Substitutions in a minibinder against an Alcaligenaceae antitoxin domain

The starting design is an 84-residue minibinder that lays three helices and a long loop against its target, an antitoxin Xre/MbcA/ParS-like toxin-binding domain-containing protein from Alcaligenaceae. All structures and binding changes reported here are predictions, not measurements.

Target sequence: MNEQDRGKVLRGCLDKRMLATLGTAYPAQGRQYTHLTPRIVAALGEIQSLSQIELPLLPTEDLGTLDRTDVTALYRMLRTVYLAELVFGDACRARDWLCAPKRRLRGRVPLLIAGHLEHAHRLEHWLMEIDEGCRL

Starting design: DFLASLRAEYEAVKAELERRGDERGLARLRRKYERIVELDRAQLEANARQKVPLSDSPGGGSFPIPPIIRFAIALFLLLFFPVS

Modelled complex:
Amino acid sequence: MNEQDRGKVLRGCLDKRMLATLGTAYPAQGRQYTHLTPRIVAALGEIQSLSQIELPLLPTEDLGTLDRTDVTALYRMLRTVYLAELVFGDACRARDWLCAPKRRLRGRVPLLIAGHLEHAHRLEHWLMEIDEGCRL
Amino acid sequence: DFLASLRAEYEAVKAELERRGDERGLARLRRKYERIVELDRAQLEANARQKVPLSDSPGGGSFPIPPIIRFAIALFLLLFFPVS
């Protein structure tokens, strides 16, 4: 399978998984978003439970205090986690990569920066490179 | 350059909140920004002090998350999910 076809398959799988979790596409700026908060938080909590990643401070009770910036950051974080799981094929390996400080990030941990737009894009590109390197 | 990108996002959201006159939103945004910057500095200092190995290669096997990284993750999540 060539790398362009693999990349399209991978993005298609990611989009499908995000849609399954959210029930809809993530809304554009200015559109209603608060109905997605419980679904995103639940999905992150499920990942924490299954992968033994310690996210001990995820809110379970006070979701109404999350503004759009918070929810968008959680969405980006979730998207990055799902992509890592697809690339590594293993939730534990994805967790290990996401939670380890990286030289390319000058000692920053991918999970901790995944909520910021530019860095989420950078991490997605990097995960695609890893996938390509594994096939080459 | 992480901080520069974070600053740019902060300034964009700040400008929108100023247009709306949302003083409470501005105060919340400032606290989030200041905490994220502080977490970034603390994370980098902690990793340097502990001499945490840096690797860009895909890892093999499952390893415990170092305590300092767990602390940084907890602070980051607390910033987004304040008590009350």

Helix 1 rests near target His116 and His119. Helix 2 forms salt bridges with target Asp67, Asp70 and Arg108, and the loop follows target Pro101 to Arg104. Helix 3 supplies mostly hydrophobic contacts. Each trial is compared with the baseline, the best design up to that point.

Trial 1. With Leu54→Glu/Phe80→Arg, the modelled complex seems more loosely bound. In the baseline, loop residue Leu54 lies against target Pro101, Arg103 and Gly107, while Phe80 in helix 3 covers target Asp70 and Ala73. Both hydrophobic side chains become charged, but the variant has no reliable pose from which to read new contacts.

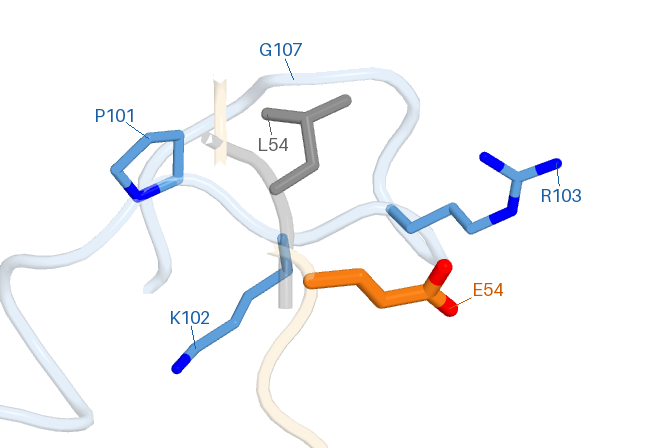
Leu54→Glu overlaid on the baseline pose, with the old side chain gray, the new one orange, and target Pro101, Lys102, Arg103 and Gly107 blue. Each close-up shows one of several predicted models, with close polar atoms joined by dashes; only those that persist from model to model count as bonds in the text.

Trial 2. Leu54→Glu alone is predicted to be roughly binding-neutral, and the baseline stands. Glutamate keeps only the contact with target Arg103, whose positive charge may offset the lost packing. This suggests that the loss in trial 1 involves Phe80→Arg, at least in that sequence context.

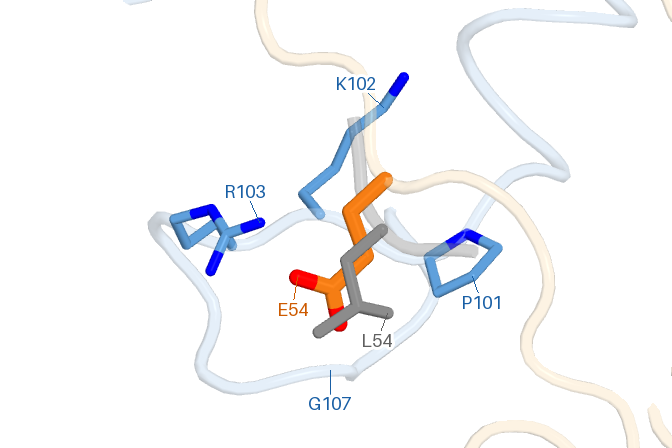
Leu54→Glu beside target Pro101, Lys102, Arg103 and Gly107.

Trial 3. Gln43→Leu/Leu44→Arg produces looser predicted binding than the baseline. In helix 2, Gln43 hydrogen-bonds to the backbone of target Val109, and Leu44 rests on target Gly107 and Arg108. The variant cannot be placed with confidence, but leucine cannot supply that hydrogen bond, and arginine may be repelled by Arg108.

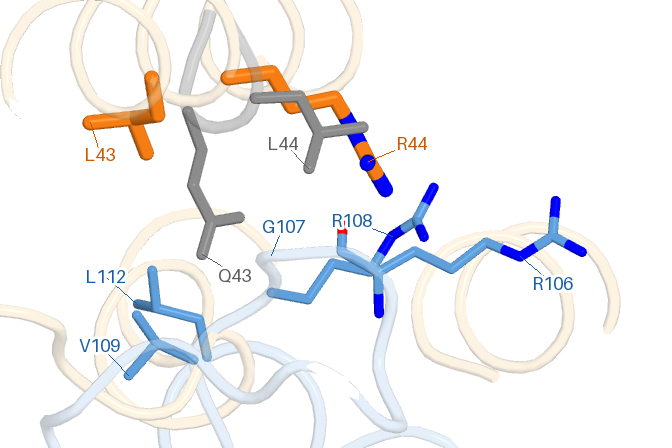
Gln43→Leu/Leu44→Arg overlaid on the baseline pose, near target Gly107, Arg108, Val109 and Leu112.

Trial 4. With Glu9→Ile/Arg28→Gln/Asn47→Arg, the complex is predicted to be more loosely bound. The substitutions remove the charges that pair binder Glu9 with target Arg76, and binder Arg28 with target Asp67 and Asp70. They also replace Asn47, which hydrogen-bonds to the backbone of target Gly107. Any of these could matter, and the new pose is uncertain.

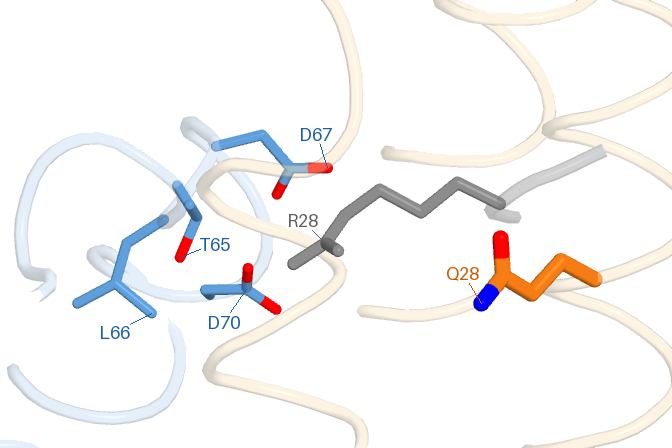
Arg28→Gln overlaid on the baseline pose, near target Thr65, Leu66, Asp67 and Asp70.

Trial 5. Ala8→Arg/Ala72→Ile is a predicted gain for binding, and both substitutions enter the baseline. Ala8 in helix 1 has no steady partner, whereas the longer, positive arginine forms a salt bridge with target Glu118. Nearby binder Ser5 also gains a hydrogen bond to Glu118. Position 72 only grazes target Leu112 before and after, so arginine is the likelier contributor, although it is not tested alone.

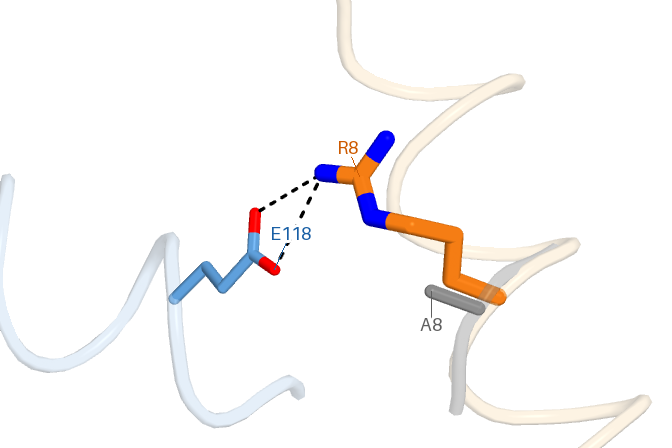
Ala8→Arg beside target Glu118.

Trial 6. Asp40→Glu/Phe76→His/Phe80→Ile produces far looser predicted binding than the baseline. Binder Asp40 forms a salt bridge with target Arg108. In helix 3, Phe76 sits against target Met77 and Leu112, and Phe80 against target Asp70, Ala73 and Leu74. No dependable pose emerges, but a longer acid, a more polar ring and a smaller hydrophobic group could each disturb this fit.

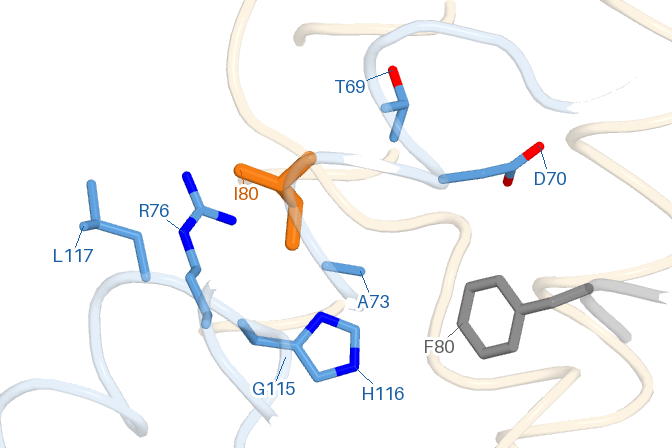
Phe80→Ile overlaid on the baseline pose, near target Asp70, Ala73, Arg76 and His116.

Trial 7. With Asp40→Glu/Gly59→Asn, the modelled complex seems more loosely bound. Glutamate preserves the charge facing target Arg108, but its extra length may misalign the salt bridge. Asparagine adds a polar side chain where the loop skims target Phe88 and Arg93. The new contacts are too uncertain to separate these effects.

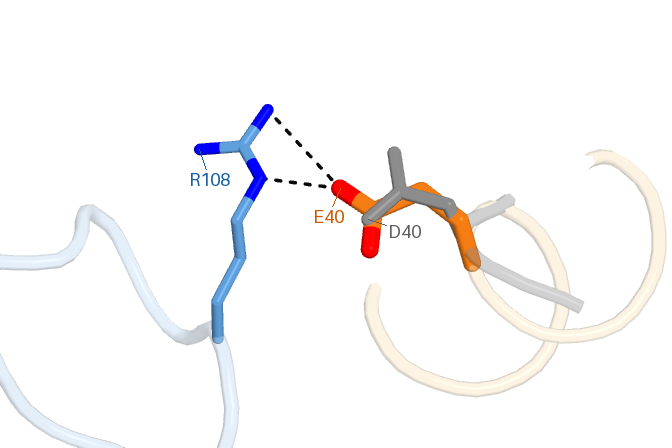
Asp40→Glu beside target Arg108.

Trial 8. Val13→Thr/Ile65→Glu is a predicted loss for binding. Val13 in helix 1 is peripheral, but loop residue Ile65 lies against target Arg95 and Cys99. Neither replacement holds a steady contact, and binder Ile69 and Ile73 also lose packing. Charge at position 65 plausibly unsettles this hydrophobic cluster.

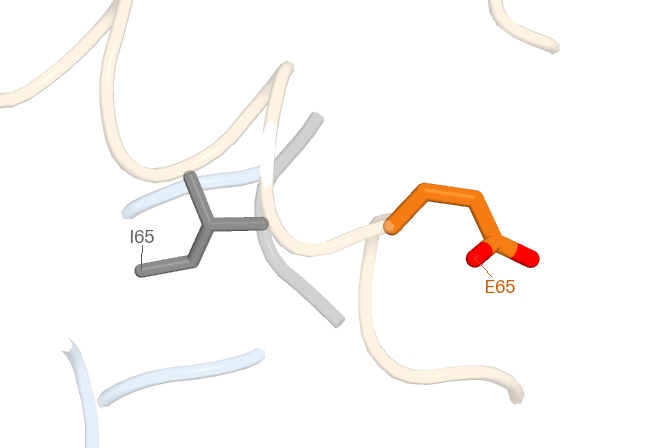
Ile65→Glu, with the old binder overlaid on the new pose and no target residue near enough to draw.

Trial 9. Leu3→Pro/Leu44→Ile/Phe63→Met produces predicted binding about equivalent to the baseline and is not carried forward. Position 3 stays marginal. Ile44 keeps target Arg108 but loses Gly107, and loop position 63 loses its backbone hydrogen bond to target Asp96. These contacts appear dispensable in this combination.

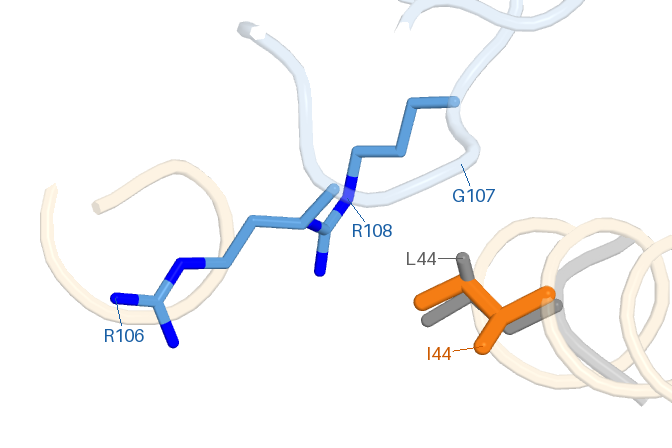
Leu44→Ile beside target Arg106, Gly107 and Arg108.

Trial 10. With Ile69→Glu, the complex is predicted to be more loosely bound. This helix 3 position exchanges contact with target Val109 for contact with Pro101. Neither nonpolar partner can compensate a carboxylate for shedding water, which probably explains the preference for isoleucine.

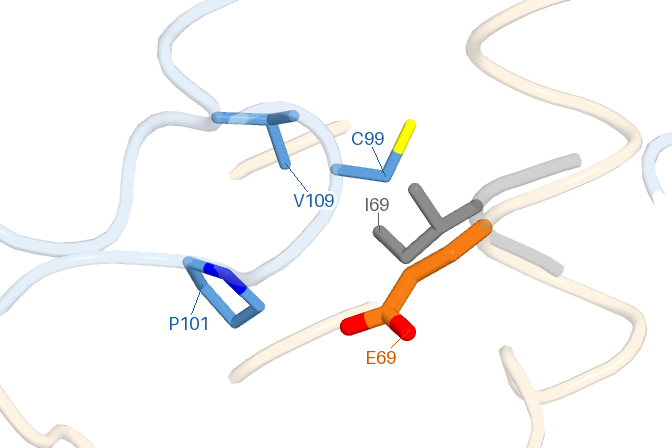
Ile69→Glu beside target Cys99, Pro101 and Val109.

Trial 11. Ile36→Glu is a predicted gain for binding and joins the baseline. Isoleucine in helix 2 hardly reaches target His116, while glutamate hydrogen-bonds to it. Unlike in trial 10, the new carboxylate finds a polar partner. This apparently outweighs the loss of salt bridges from binder Glu9 to target Arg76 and from binder Lys32 to target Asp67.

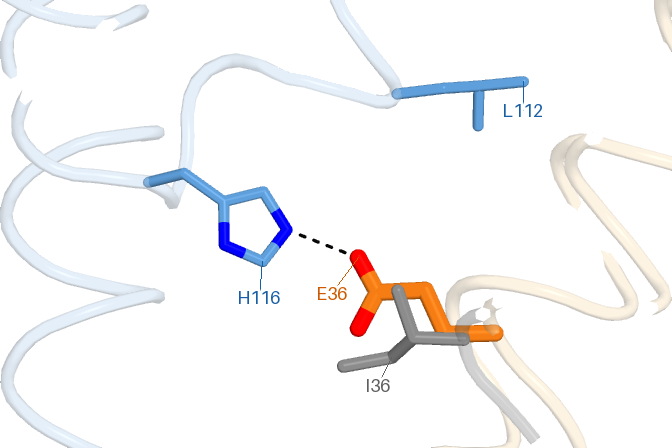
Ile36→Glu beside target Leu112 and His116.

Trial 12. Asp40→Glu/Ile73→Tyr/Phe76→Trp produces far looser predicted binding than the baseline. Binder Ile73 nestles among target Ile53, Cys99, Leu111 and Leu112, with binder Phe76 alongside on target Met77 and Leu112. Larger aromatics may overfill this surface, although the variant has no reliable pose. The longer acid facing target Arg108 is again a possible cause.

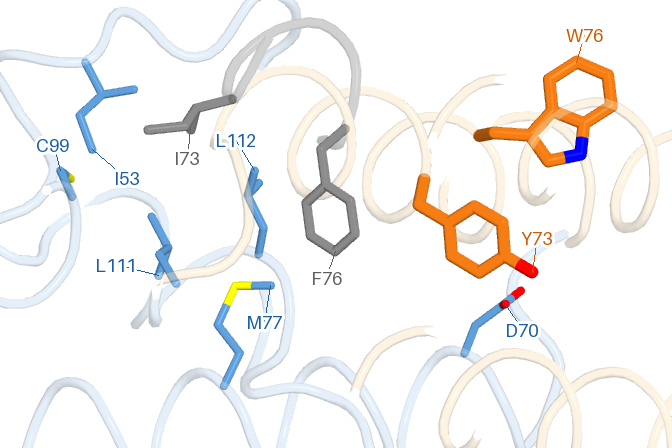
Ile73→Tyr/Phe76→Trp overlaid on the baseline pose, near target Ile53, Met77, Cys99 and Leu112.

Trial 13. With Arg28→Glu/Leu44→Glu, the modelled complex seems far more loosely bound. Reversing the charge at position 28 would turn salt bridges with target Asp67 and Asp70 into repulsion. Position 44 also gives up the hydrophobic side chain that covers target Gly107 and Arg108. Both explanations are inferences, since the variant's placement is unresolved.

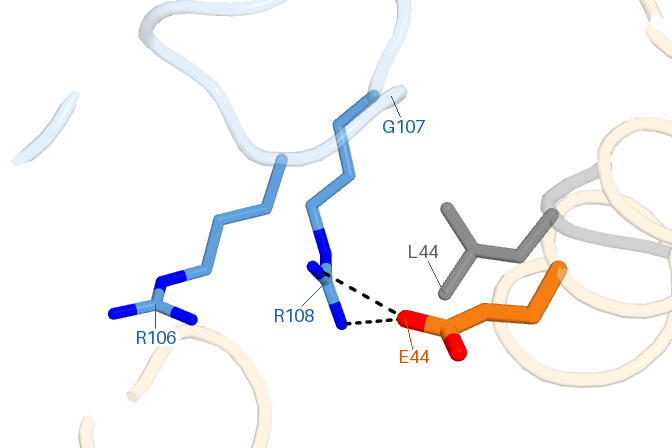
Leu44→Glu beside target Arg106, Gly107 and Arg108.

Trial 14. Phe63→Tyr/Arg70→Ala/Phe81→Tyr is a predicted loss for binding. Positions 63 and 70 make only glancing contact in the baseline. Phe81, just beyond helix 3, meets target Val41, Pro59, Leu66 and Leu74, whereas tyrosine reaches only Leu58 and Pro59. Its hydroxyl may suit that nonpolar patch poorly.

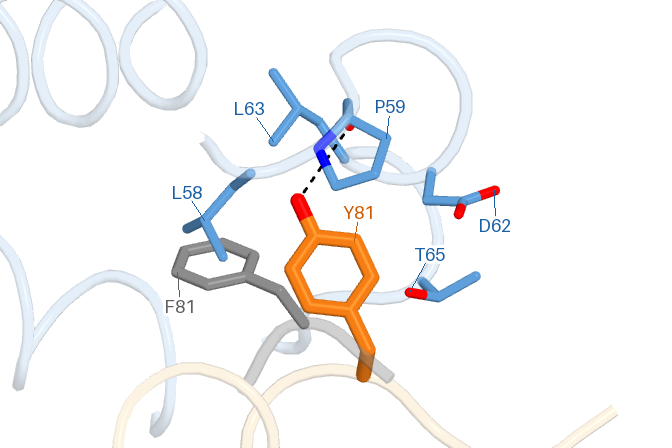
Phe81→Tyr near target Leu58, Pro59 and Asp62, with the old binder overlaid on the new pose.

Trial 15. Phe2→Tyr/Asp56→Ser/Ile69→Gly produces far looser predicted binding than the baseline. Tyr2 retains its helix 1 packing and adds a hydrogen bond to target His116. In the loop, however, Ser56 loses aspartate's hydrogen bonds to the backbone of target Arg103 and Arg104, along with its contact with Trp126. Gly69 removes a hydrophobic side chain and may destabilize helix 3. These two substitutions are the likelier causes.

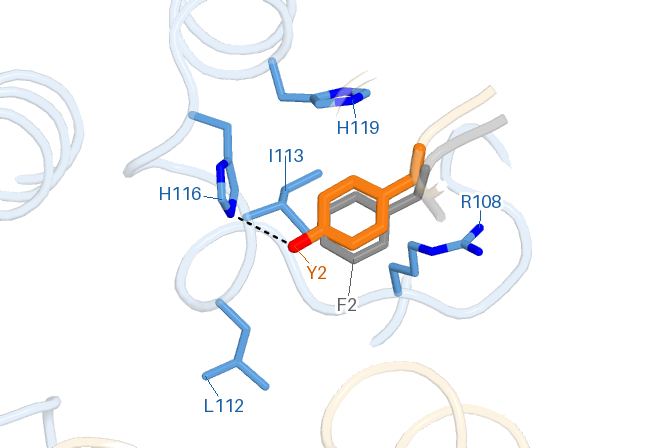
Phe2→Tyr beside target Arg108, Ile113, His116 and His119.

Trial 16. With Asn47→Leu/Gly59→Pro/Phe80→Arg, the modelled complex seems far more tightly bound, and all three are kept. Leu47 trades a hydrogen bond to target Gly107 for hydrophobic contact with Val109. Where Gly59 merely brushes target Phe88, proline settles against Phe88, Arg93, Asp96 and Trp97, and may stiffen the loop. Arg80 gives up phenylalanine's packing and only skims the target. Given trials 1 and 2, it may be tolerated here rather than helpful, but no substitution is isolated.

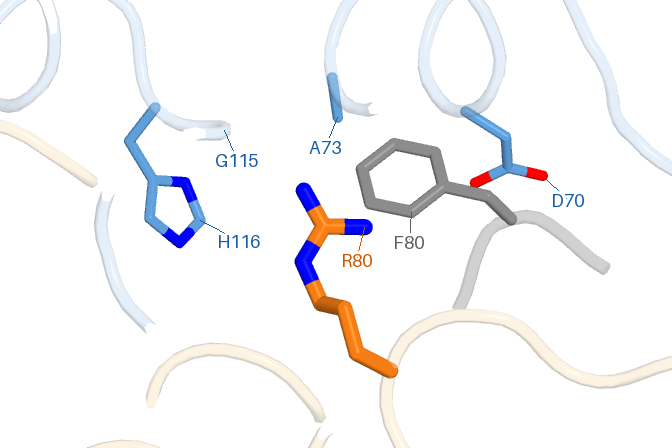
Phe80→Arg near target Asp70, Ala73, Gly115 and His116, with the old binder overlaid on the new pose.

The best design carries Ala8→Arg/Ile36→Glu/Asn47→Leu/Gly59→Pro/Ala72→Ile/Phe80→Arg and is predicted to bind far more tightly than the start. In its confidently modelled interface, binder Phe81 covers target Asp70, Ala73 and Leu74, the patch vacated by Phe80.

Final design: DFLASLRREYEAVKAELERRGDERGLARLRRKYEREVELDRAQLEALARQKVPLSDSPPGGSFPIPPIIRFIIALFLLLRFPVS

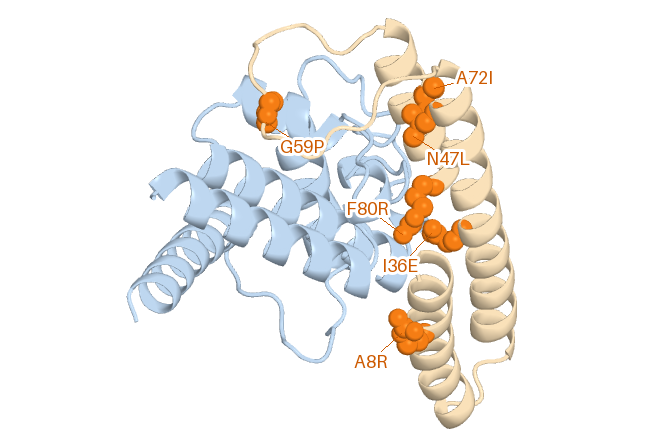
The final complex, with the target pale blue, the binder pale orange and side chains that differ from the start as orange spheres.

The predictions favor a hydrophobic helix 3 surrounded by matched polar contacts. On the binder, this means isoleucines at 65, 69 and 73 near target Cys99 and Val109, and phenylalanines at 76 and 81. Nonpolar side chains also appear to suit positions 44 and 47, with proline at 59 against target Phe88 and Trp97.

Around this core, the favored binder has positive residues at 8, facing target Glu118, and at 28 and 32, facing the target's Asp67 and Asp70 patch. It has glutamate at 36 for target His116, aspartate at 40 for target Arg108, and aspartate at 56 for the backbone of target Arg103 and Arg104. The predictions disfavor an acid at 69. On the weaker evidence of combined substitutions, they also disfavor acids at 28 or 65, charge at 44, a longer acid at 40, and bulkier or more polar rings at 73, 76 and 81.